# An antibody Fv against a nuclear transport factor 2 family protein

An arginine on one of the target's strands stands out at this site, because both antibody chains reach it: in the starting design, each offers it an aspartate. The target is a nuclear transport factor 2 family protein from Lactobacillaceae, and the binder is an antibody Fv. All structures and outcomes here come from calculation, with none measured at the bench.

Target sequence: MISQAQQHQKIQTYFQMWLNRDWSRLADLFTSNCVYEECYGPVYRNFAEIQQWINHQKQKQVVTAWPIHEFIDAGPTVIVTWTFAAREQTSYLFDGVSIIHFAADGRFDQVREFEAKHERRYPYENAETKKY

Starting Fv: VH: QVQLVQSGAEVKETGESLNISCKVSGNSFGYDWISWVRQMPGNGLEWMGRILPVVSYKNYRPSFQGHVTISADKSTSTAYLQWRSLKASDTAMYYCARTRMPSRGPPKGDPDNDIWGQGTMVTVSS VL: EIVMTQSPLTLPVTPGAPASISCRSSQSSNEKVYRRFLDWYLQKPGQSPQLLIYLLSKRYSGVPDRFSGSGSGTDFTLKISRVEAEDVGVYYCMQDAPYQDFGQGTRLEIK

The two are predicted to dock like this:
Amino acid sequence: MISQAQQHQKIQTYFQMWLNRDWSRLADLFTSNCVYEECYGPVYRNFAEIQQWINHQKQKQVVTAWPIHEFIDAGPTVIVTWTFAAREQTSYLFDGVSIIHFAADGRFDQVREFEAKHERRYPYENAETKKY
Amino acid sequence: QVQLVQSGAEVKETGESLNISCKVSGNSFGYDWISWVRQMPGNGLEWMGRILPVVSYKNYRPSFQGHVTISADKSTSTAYLQWRSLKASDTAMYYCARTRMPSRGPPKGDPDNDIWGQGTMVTVSS
Amino acid sequence: EIVMTQSPLTLPVTPGAPASISCRSSQSSNEKVYRRFLDWYLQKPGQSPQLLIYLLSKRYSGVPDRFSGSGSGTDFTLKISRVEAEDVGVYYCMQDAPYQDFGQGTRLEIK
């Protein structure tokens, strides 16, 4: 099992592949049977499907920002919080969480992504409510 | 109705530091990219870099990396372009421009650099 | 980085005549996604640049329909069907990929 620092570095390397548009070492990060669940609903059942997805996605999407905010370590599992910005025909941005499980050899064998709104509302910040 | 208002003209000497500003009015600061564009006297436009203030994410054209710093202050809705040590070749007009980044809503095909500041002339003498 | 090469560099035009400005991308990769992120800008004398065309062929709000953009492969064209006096200035193409690479500019002049 690789160290937490090595786990974090592999996650950062994966994110950088999208920012730099260089996936030449993608196979170093994923086991052959890795399951990747996108926050949008699609599931890629193995590395061949992950590679097919990236080959198609790179033709229509440009990732413009993907800062990581926090790592939460749980042994072979790392939870990563982030913000994602991309451009297709329109630009968009959202917050997200990845739950990433590591195989014994230190590659990802499961990735699950979840989406959240980045914009926050404060429904109780109205200062016009007064008390006597 | 977004407006970008830049700080005034600067006359400086080689080796001095400088910080110029781009204040965003209207209510879109934070979610839009703010780019800085240089125009040297008699020359065309050169993109220098940009910042996405909501997450303080920035990227630079490699030729400007390390020479300038782009930053933003969300509390004042202001983006900045900073030099630690000016060179004579920094004499130019500097523009800020925004690219809209909608946080939500249907896809629309959003334009790049649709709103520009008025420009800040920087003159650097040796 | 991509080099955007404009032609001509200076374009004198009779009022009312059509004008055409070419822009060529040096794009060295098979990254076709960037080709649709092509803009045209006009910088009128003494003014900040203003957006005319984005996403290859879309006119920005308020831009007259005499302006049109097109492109195929690495070659892009801005056309003005009838040049007016207010069209004087320097025209720039720009491809956003992943840096915003401007062409060197085409100065449109009334002769």
């Amino acid at each position: 099992m690789i160290s937490q620092a090595q786990q974090h570095q592999k996650i950062q390397t994966y994110f950088q592949m999208w920012l730099n548009r260089d996936w030449s070492r993608l196979a170093d990060l994923f086991t052959s049977n890795c399951v990747y669940e996108e926050c949008y609903g699609p599931v890629y059942r193995n590395f061949a499907e992950i590679q097919q997805w990236i080959n198609h996605q790179k033709q229509k999407q440009v990732v413009t920002a993907w800062p990581i905010h926090e790592f939460i370590d749980a042994g072979p599992t790392v939870i990563v919080t982030w913000t994602f910005a991309a451009r297709e025909q329109t630009s968009y941005l959202f917050d997200g969480v990845s739950i990433i499980h590591f195989a014994a050899d230190g590659r990802f064998d499961q990735v699950r992504e979840f989406e959240a709104k980045h914009e926050r509302r404060y429904p109780y910040e109205n200062a016009e409510t007064k008390k006597y | 109705q977004v407006q970008l208002v830049q700080s005034g003209a600067e006359v400086k000497e080689t080796g001095e530091s400088l910080n110029i500003s781009c204040k965003v009015s209207g209510n879109s600061f934070g979610y839009d990219w703010i780019s800085w564009v240089r125009q040297m006297p008699g020359n065309g436009l050169e993109w220098m870099g940009r910042i996405l203030p909501v997450v303080s994410y920035k990227n630079y054209r490699p030729s400007f990396q390390g020479h300038v710093t782009i930053s933003a202050d969300k509390s004042t809705s202001t983006a900045y372009l900073q030099w630690r040590s000016l060179k004579a070749s920094d004499t130019a007009m500097y523009y800020c421009a925004r690219t809209r980044m909608p946080s939500r809503g249907p896809p629309k095909g959003d334009p790049d650099n649709d709103i520009w500041g008025q420009g800040t002339m920087v003159t650097v003498s040796s | 980085e991509i080099v955007m090469t404009q032609s001509p560099l200076t374009l004198p035009v009779t009022p009312g005549a059509p004008a055409s400005i070419s822009c060529r991308s040096s794009q060295s990769s098979n990254e076709k996604v960037y080709r649709r992120f092509l803009d045209w800008y006009l910088q009128k004398p003494g003014q900040s640049p203003q957006l005319l065309i984005y996403l290859l062929s879309k006119r920005y709000s308020g831009v007259p329909d005499r302006f049109s953009g097109s492109g195929s492969g690495t070659d892009f064209t801005l056309k003005i069907s009838r040049v007016e006096a207010e069209d004087v200035g320097v025209y720039y193409c720009m491809q956003d990929a992943p840096y915003q690479d401007f062409g060197q500019g085409t100065r449109l002049e009334i002769k």

Numbering runs sequentially along each chain. Binder residues are labelled heavy-chain or light-chain, and unlabelled residues are the target's. The arginine is R87, paired with heavy-chain D112 and light-chain D96. Each variant is built on and compared with the parent, the best design so far.

## CDR-L1 and CDR-H2

The first variant changes light-chain V to T at position 33, and computed binding goes down sharply. The valine packs against K60 and V62, whereas the threonine variant has no reliable docked arrangement. Since the two side chains are similar in shape, the likely problem is a hydroxyl where a methyl suits the surface.

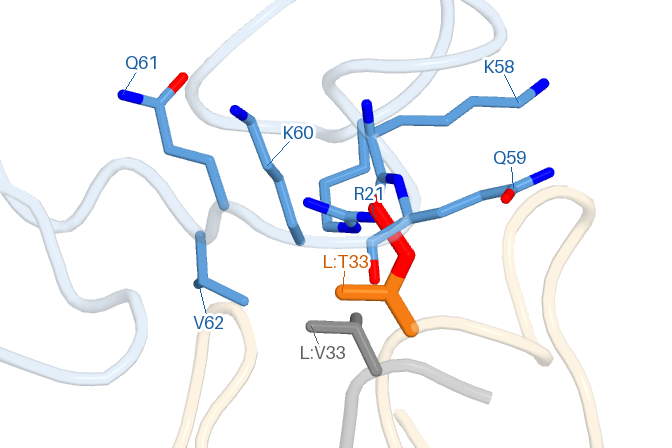
Light-chain V to T at position 33 near target K60 and V62, with the old side chain gray, the new one orange and target residues blue. The close-ups each come from a single predicted structure, whose polar contacts are dashed; a bond that most other predictions lack is treated as absent in the text.

With light-chain F to H at position 37, the design underperforms badly in silico. The phenylalanine lies against V62, R87 and E88, and with histidine the complex cannot be placed with confidence. A smaller, more polar ring probably covers this patch less well.

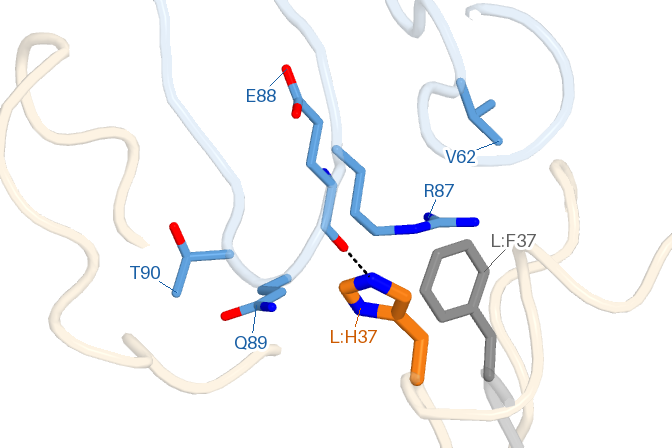
Light-chain F to H at position 37, with target V62, R87 and E88.

Heavy-chain V to H at position 55 is far inferior by the score. The valine rests on P67 and T83, but the variant yields no trustworthy model. Histidine may be too bulky or too polar for that spot.

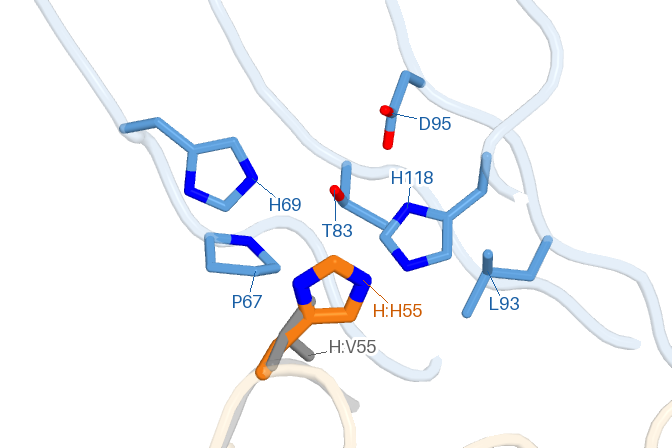
Heavy-chain V to H at position 55 near target P67 and T83, with the variant overlaid on the parent's pose.

The next variant combines heavy-chain P to T at position 107 with light-chain E to Q at position 31, and computed binding drops steeply. In the parent, the proline touches T90 and the glutamate forms a salt bridge with R21. The variant's placement is uncertain. Losing the charge is a plausible cause, though the two changes cannot be separated.

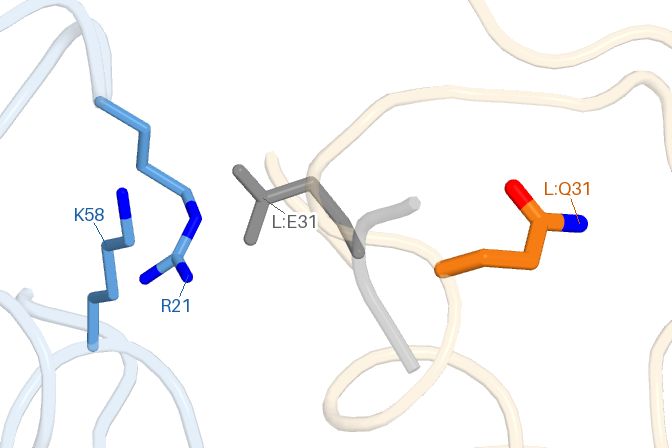
Light-chain E to Q at position 31, with target R21 and K58.

Heavy-chain V to T at position 55 underperforms by a wide margin in silico, with no dependable pose. Threonine is about the size of valine, so bulk cannot explain both results here. The surface at P67 and T83 appears to prefer a nonpolar partner. The starting design remains the parent.

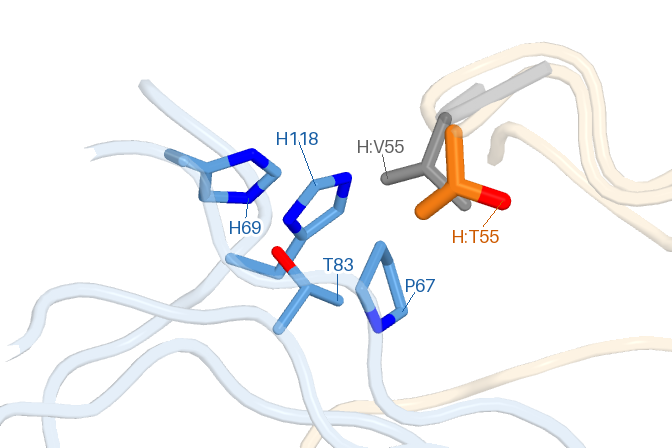
Heavy-chain V to T at position 55, with target P67, H69 and T83.

When light-chain E changes to D at position 31, computed binding goes up. The shorter acid keeps the salt bridge with R21. Elsewhere, heavy-chain V55 reaches H69, heavy-chain P102 makes a backbone hydrogen bond with L93, and heavy-chain R104 hydrogen-bonds to Y40. These gains suggest that the shorter link lets the whole Fv settle differently. This variant becomes the parent.

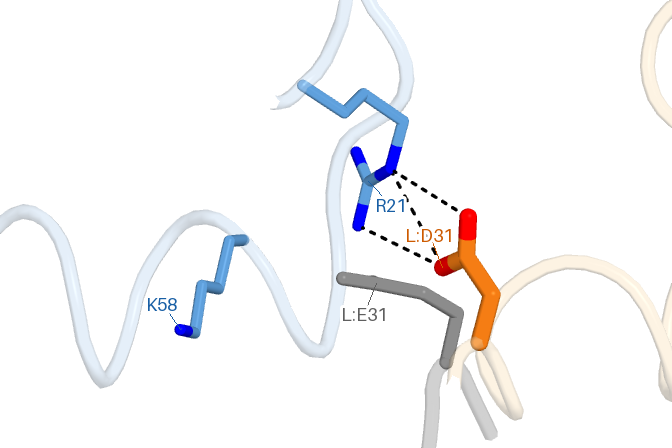
Light-chain E to D at position 31, with target R21 and K58.

## CDR-H3 and the light-chain loops

Heavy-chain P to V at position 102, together with light-chain D to S at position 96, is superior by the score. The valine keeps the backbone bond to L93, adds one to S91 and packs on T90. Unlike proline, it has a backbone NH, which may help it pair with the target strand. The serine replaces a salt bridge to R87 with a hydrogen bond.

Heavy-chain R50, P107 and G109 gain contacts with T64, Q89 and T90 respectively, while CDR-L1 loses contacts with Q59, K60 and V62. Neither change can be credited alone, and both are carried forward.

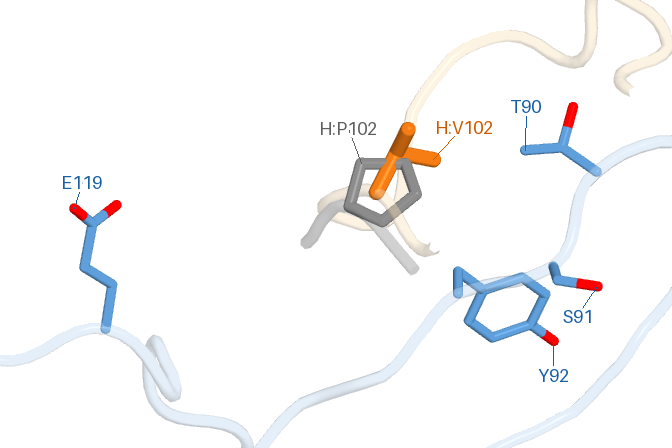
Heavy-chain P to V at position 102, with target T90, S91 and Y92.

Computed binding falls a long way with light-chain V to F at position 33. In this parent the valine fits against K60, Q61 and V62, and the variant has no convincing pose. Alongside the threonine result, this suggests that the position needs a side chain both compact and nonpolar.

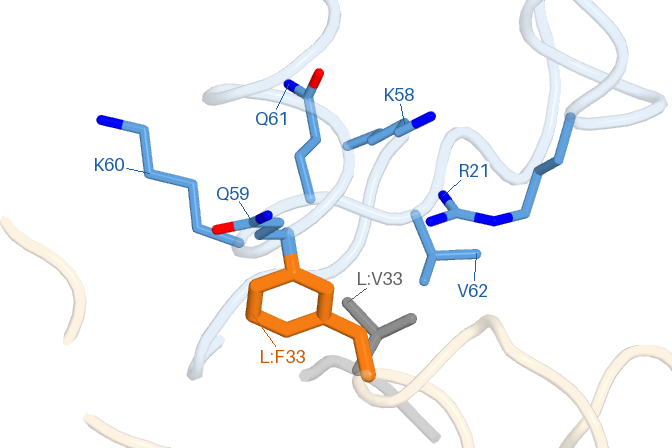
Light-chain V to F at position 33, with target K60, Q61 and V62.

Heavy-chain V to T at position 102 is about level by the score. The backbone bonds to S91 and L93 persist, and the hydroxyl adds a bond to the S91 backbone. Packing on T90 is lost, as is the bond from heavy-chain G109 to T90. Backbone pairing seems to matter more here than side-chain polarity. The parent keeps its valine.

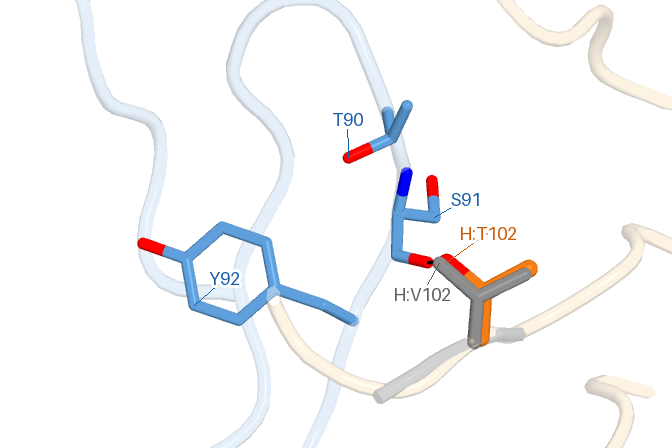
Heavy-chain V to T at position 102, with target T90, S91 and Y92.

The variant with light-chain D to L at position 31 underperforms heavily in silico. The parent's aspartate now forms salt bridges with both R21 and K58 and hydrogen-bonds to Q59. Leucine's side chain can do neither, which probably explains why no reliable complex emerges.

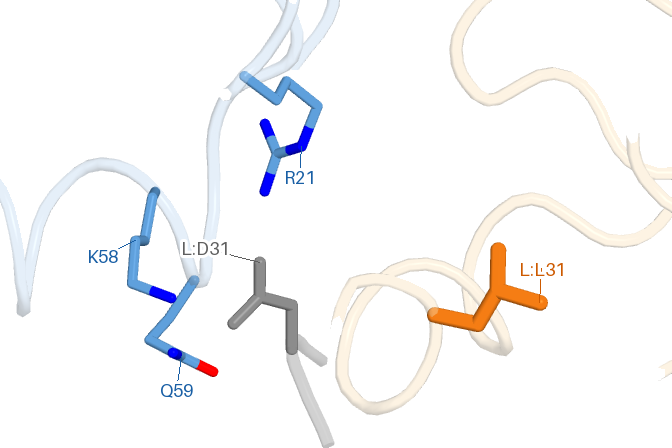
Light-chain D to L at position 31 near target R21, K58 and Q59, with the variant overlaid on the parent's pose.

Pairing heavy-chain D to S at position 110 with light-chain F to I at position 37 sends computed binding down. The aspartate has backbone-mediated bonds with R87 and Q89 and packs on T90, whereas the serine only grazes S91. Isoleucine hardly reaches V62 and R87 and leaves E88. Heavy-chain V102 also loses its hold on T90 and S91. New links from light-chain D39 to R87 and heavy-chain S103 to E119 apparently do not compensate. Either change could be responsible.

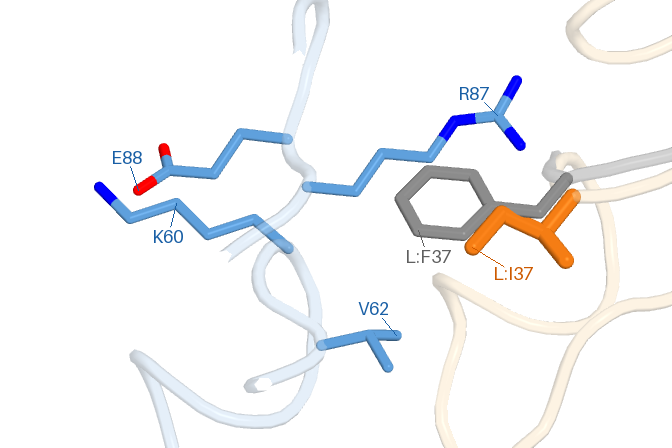
Light-chain F to I at position 37, with target V62, R87 and E88.

Heavy-chain R to P at position 104 plus heavy-chain G to S at position 109 leaves computed binding essentially unchanged. The arginine's packing on Y40, Y92 and F94 and its salt bridge with E115 disappear, and the proline finds no stable partner. The serine brushes Q89, where glycine bonds to T90. Other heavy-chain contacts with T64, Q89 and E119 go too. The contacts do not explain why these losses cost so little, and the parent stays.

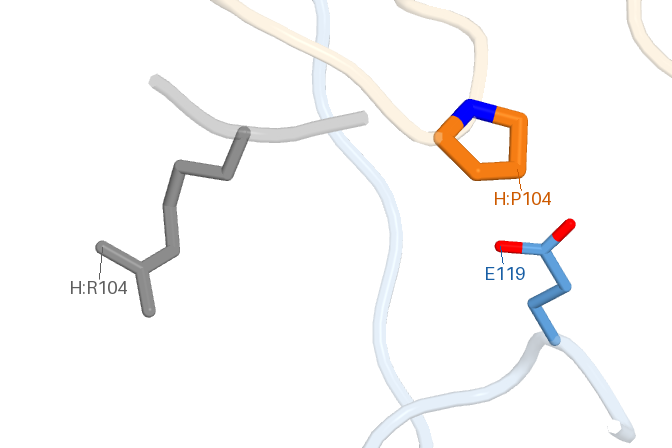
Heavy-chain R to P at position 104 near target E119, with the parent overlaid on the variant's pose.

Light-chain L to T at position 55, in CDR-L2, is inferior by the score. Packing on Q89 gives way to a hydrogen bond with R87, and light-chain D39 gains a salt bridge to the same arginine. Meanwhile, heavy-chain G109 and D110 lose their backbone bonds to T90, R87 and Q89. Extra polar partners for R87 seem a poor trade for the grip of CDR-H3 on this stretch.

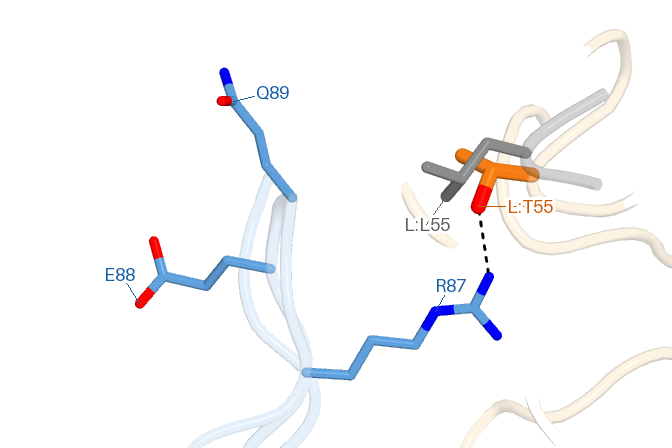
Light-chain L to T at position 55, with target R87, E88 and Q89.

## The surfaces around H118, R21 and Q89

Heavy-chain V to T at position 54 outperforms the parent in silico. Threonine keeps the packing on H118 and adds a hydrogen bond to it, although heavy-chain V102 slips off T90. The same swap is costly at neighbouring heavy-chain position 55, and the difference is probably that here the hydroxyl has a partner. The change is kept.

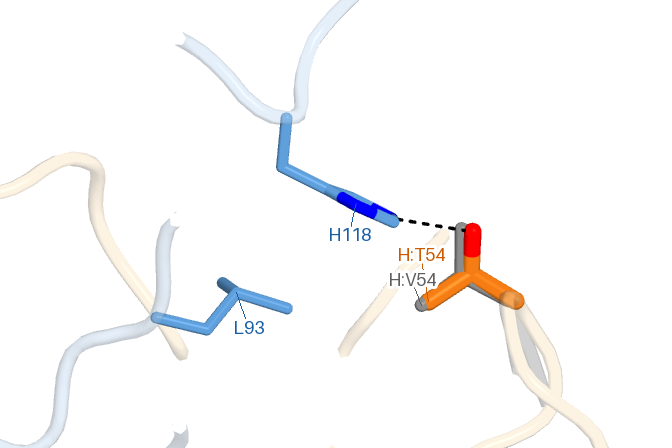
Heavy-chain V to T at position 54, with target L93 and H118.

With light-chain D to S at position 31 and light-chain S to N at position 96, computed binding goes down. The new serine makes no lasting contact, giving up R21, K58 and Q59. The asparagine only skims R87, as the serine it replaces does in this parent, and heavy-chain D112 gains a bond to S91. The missing acid is the likelier cause, in line with the leucine result.

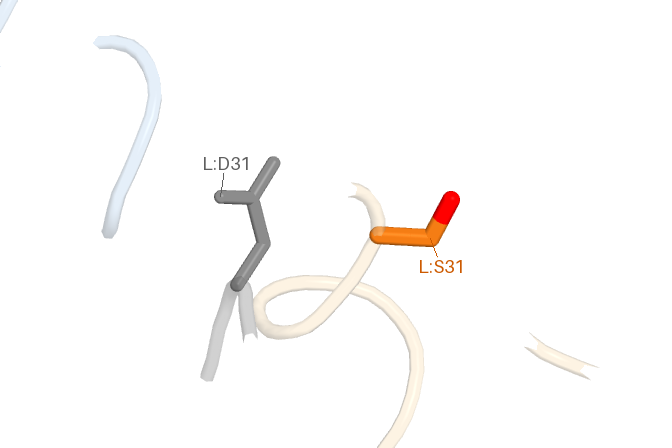
Light-chain D to S at position 31, with the parent overlaid on the variant's pose and no target residue near enough to draw.

Light-chain F to P at position 37 proves far inferior by the score, and no credible pose results. Proline cannot span V62, R87 and E88 as the ring does, and it may also distort the loop. Every replacement tried here is consistent with a need for a broad nonpolar face.

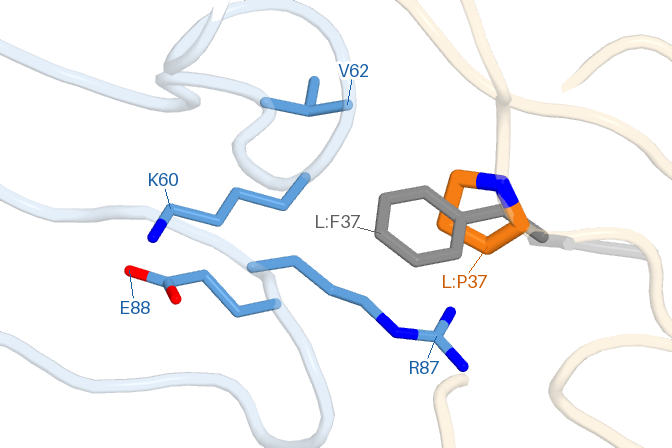
Light-chain F to P at position 37, with target V62, R87 and E88.

Heavy-chain P to A at position 107 with heavy-chain G to P at position 109 outperforms the parent in silico. The old proline makes only glancing contact with Q89 and T90, and the alanine just brushes T90. The new proline packs on Q89, while backbone bonds from heavy-chain positions 108 and 109 to T90 are lost. Heavy-chain V102 returns to T90, and light-chain V33 gains packing on Q61 and a backbone bond with Q59. Moving the proline may set the loop in a better shape, but neither change is tested alone. Both are kept.

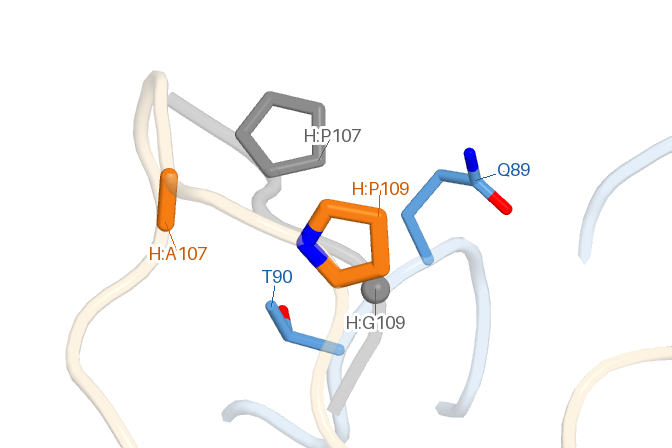
Heavy-chain G to P at position 109 and P to A at position 107, with target Q89 and T90.

## The whole interface

That variant is the best overall, far superior to the start by the score, and its interface is modelled with confidence. It carries heavy-chain T54, V102, A107 and P109, and light-chain D31 and S96.

Final Fv: VH: QVQLVQSGAEVKETGESLNISCKVSGNSFGYDWISWVRQMPGNGLEWMGRILPTVSYKNYRPSFQGHVTISADKSTSTAYLQWRSLKASDTAMYYCARTRMVSRGPAKPDPDNDIWGQGTMVTVSS VL: EIVMTQSPLTLPVTPGAPASISCRSSQSSNDKVYRRFLDWYLQKPGQSPQLLIYLLSKRYSGVPDRFSGSGSGTDFTLKISRVEAEDVGVYYCMQSAPYQDFGQGTRLEIK

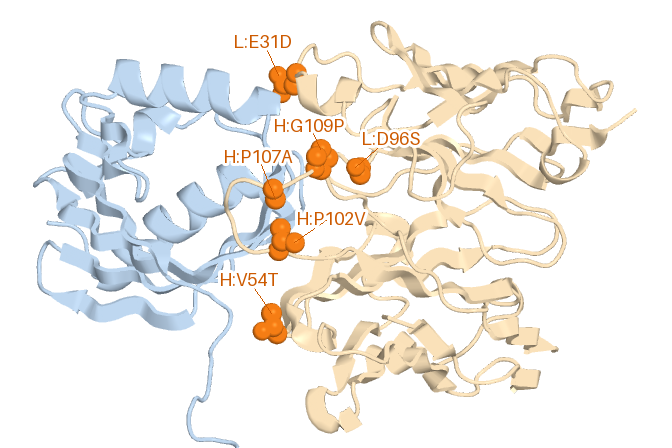
The final complex, with the target pale blue, the binder pale orange and side chains that differ from the start as orange spheres.

## What the target wants

On the light-chain side, the predictions favor a short acid at position 31 for R21 and K58, a compact nonpolar residue at 33 against Q59 to V62, phenylalanine at 37 over V62, R87 and E88, and leucine at 55 against Q89. R87 retains a salt bridge with heavy-chain D112, and a second acid at light-chain position 96 appears unnecessary.

On the heavy-chain side, they favor threonine at 54 for H118 and valine at 55 for P67, H69 and T83. CDR-H3 should run along R87 to L93, with valine or threonine at 102 pairing through the backbone and D110 holding R87 and Q89. Alanine at 107 and proline at 109 are supported as a pair. Heavy-chain Y31, W33, Y57 and M101 pack on the target in both the starting and final designs but are untested.

The predictions argue against neutralizing light-chain position 31, making light-chain position 33 bulky or polar, shrinking the ring at light-chain position 37, and putting a polar group at heavy-chain position 55. They also disfavor new bonds to R87 that come at the expense of the CDR-H3 backbone contacts.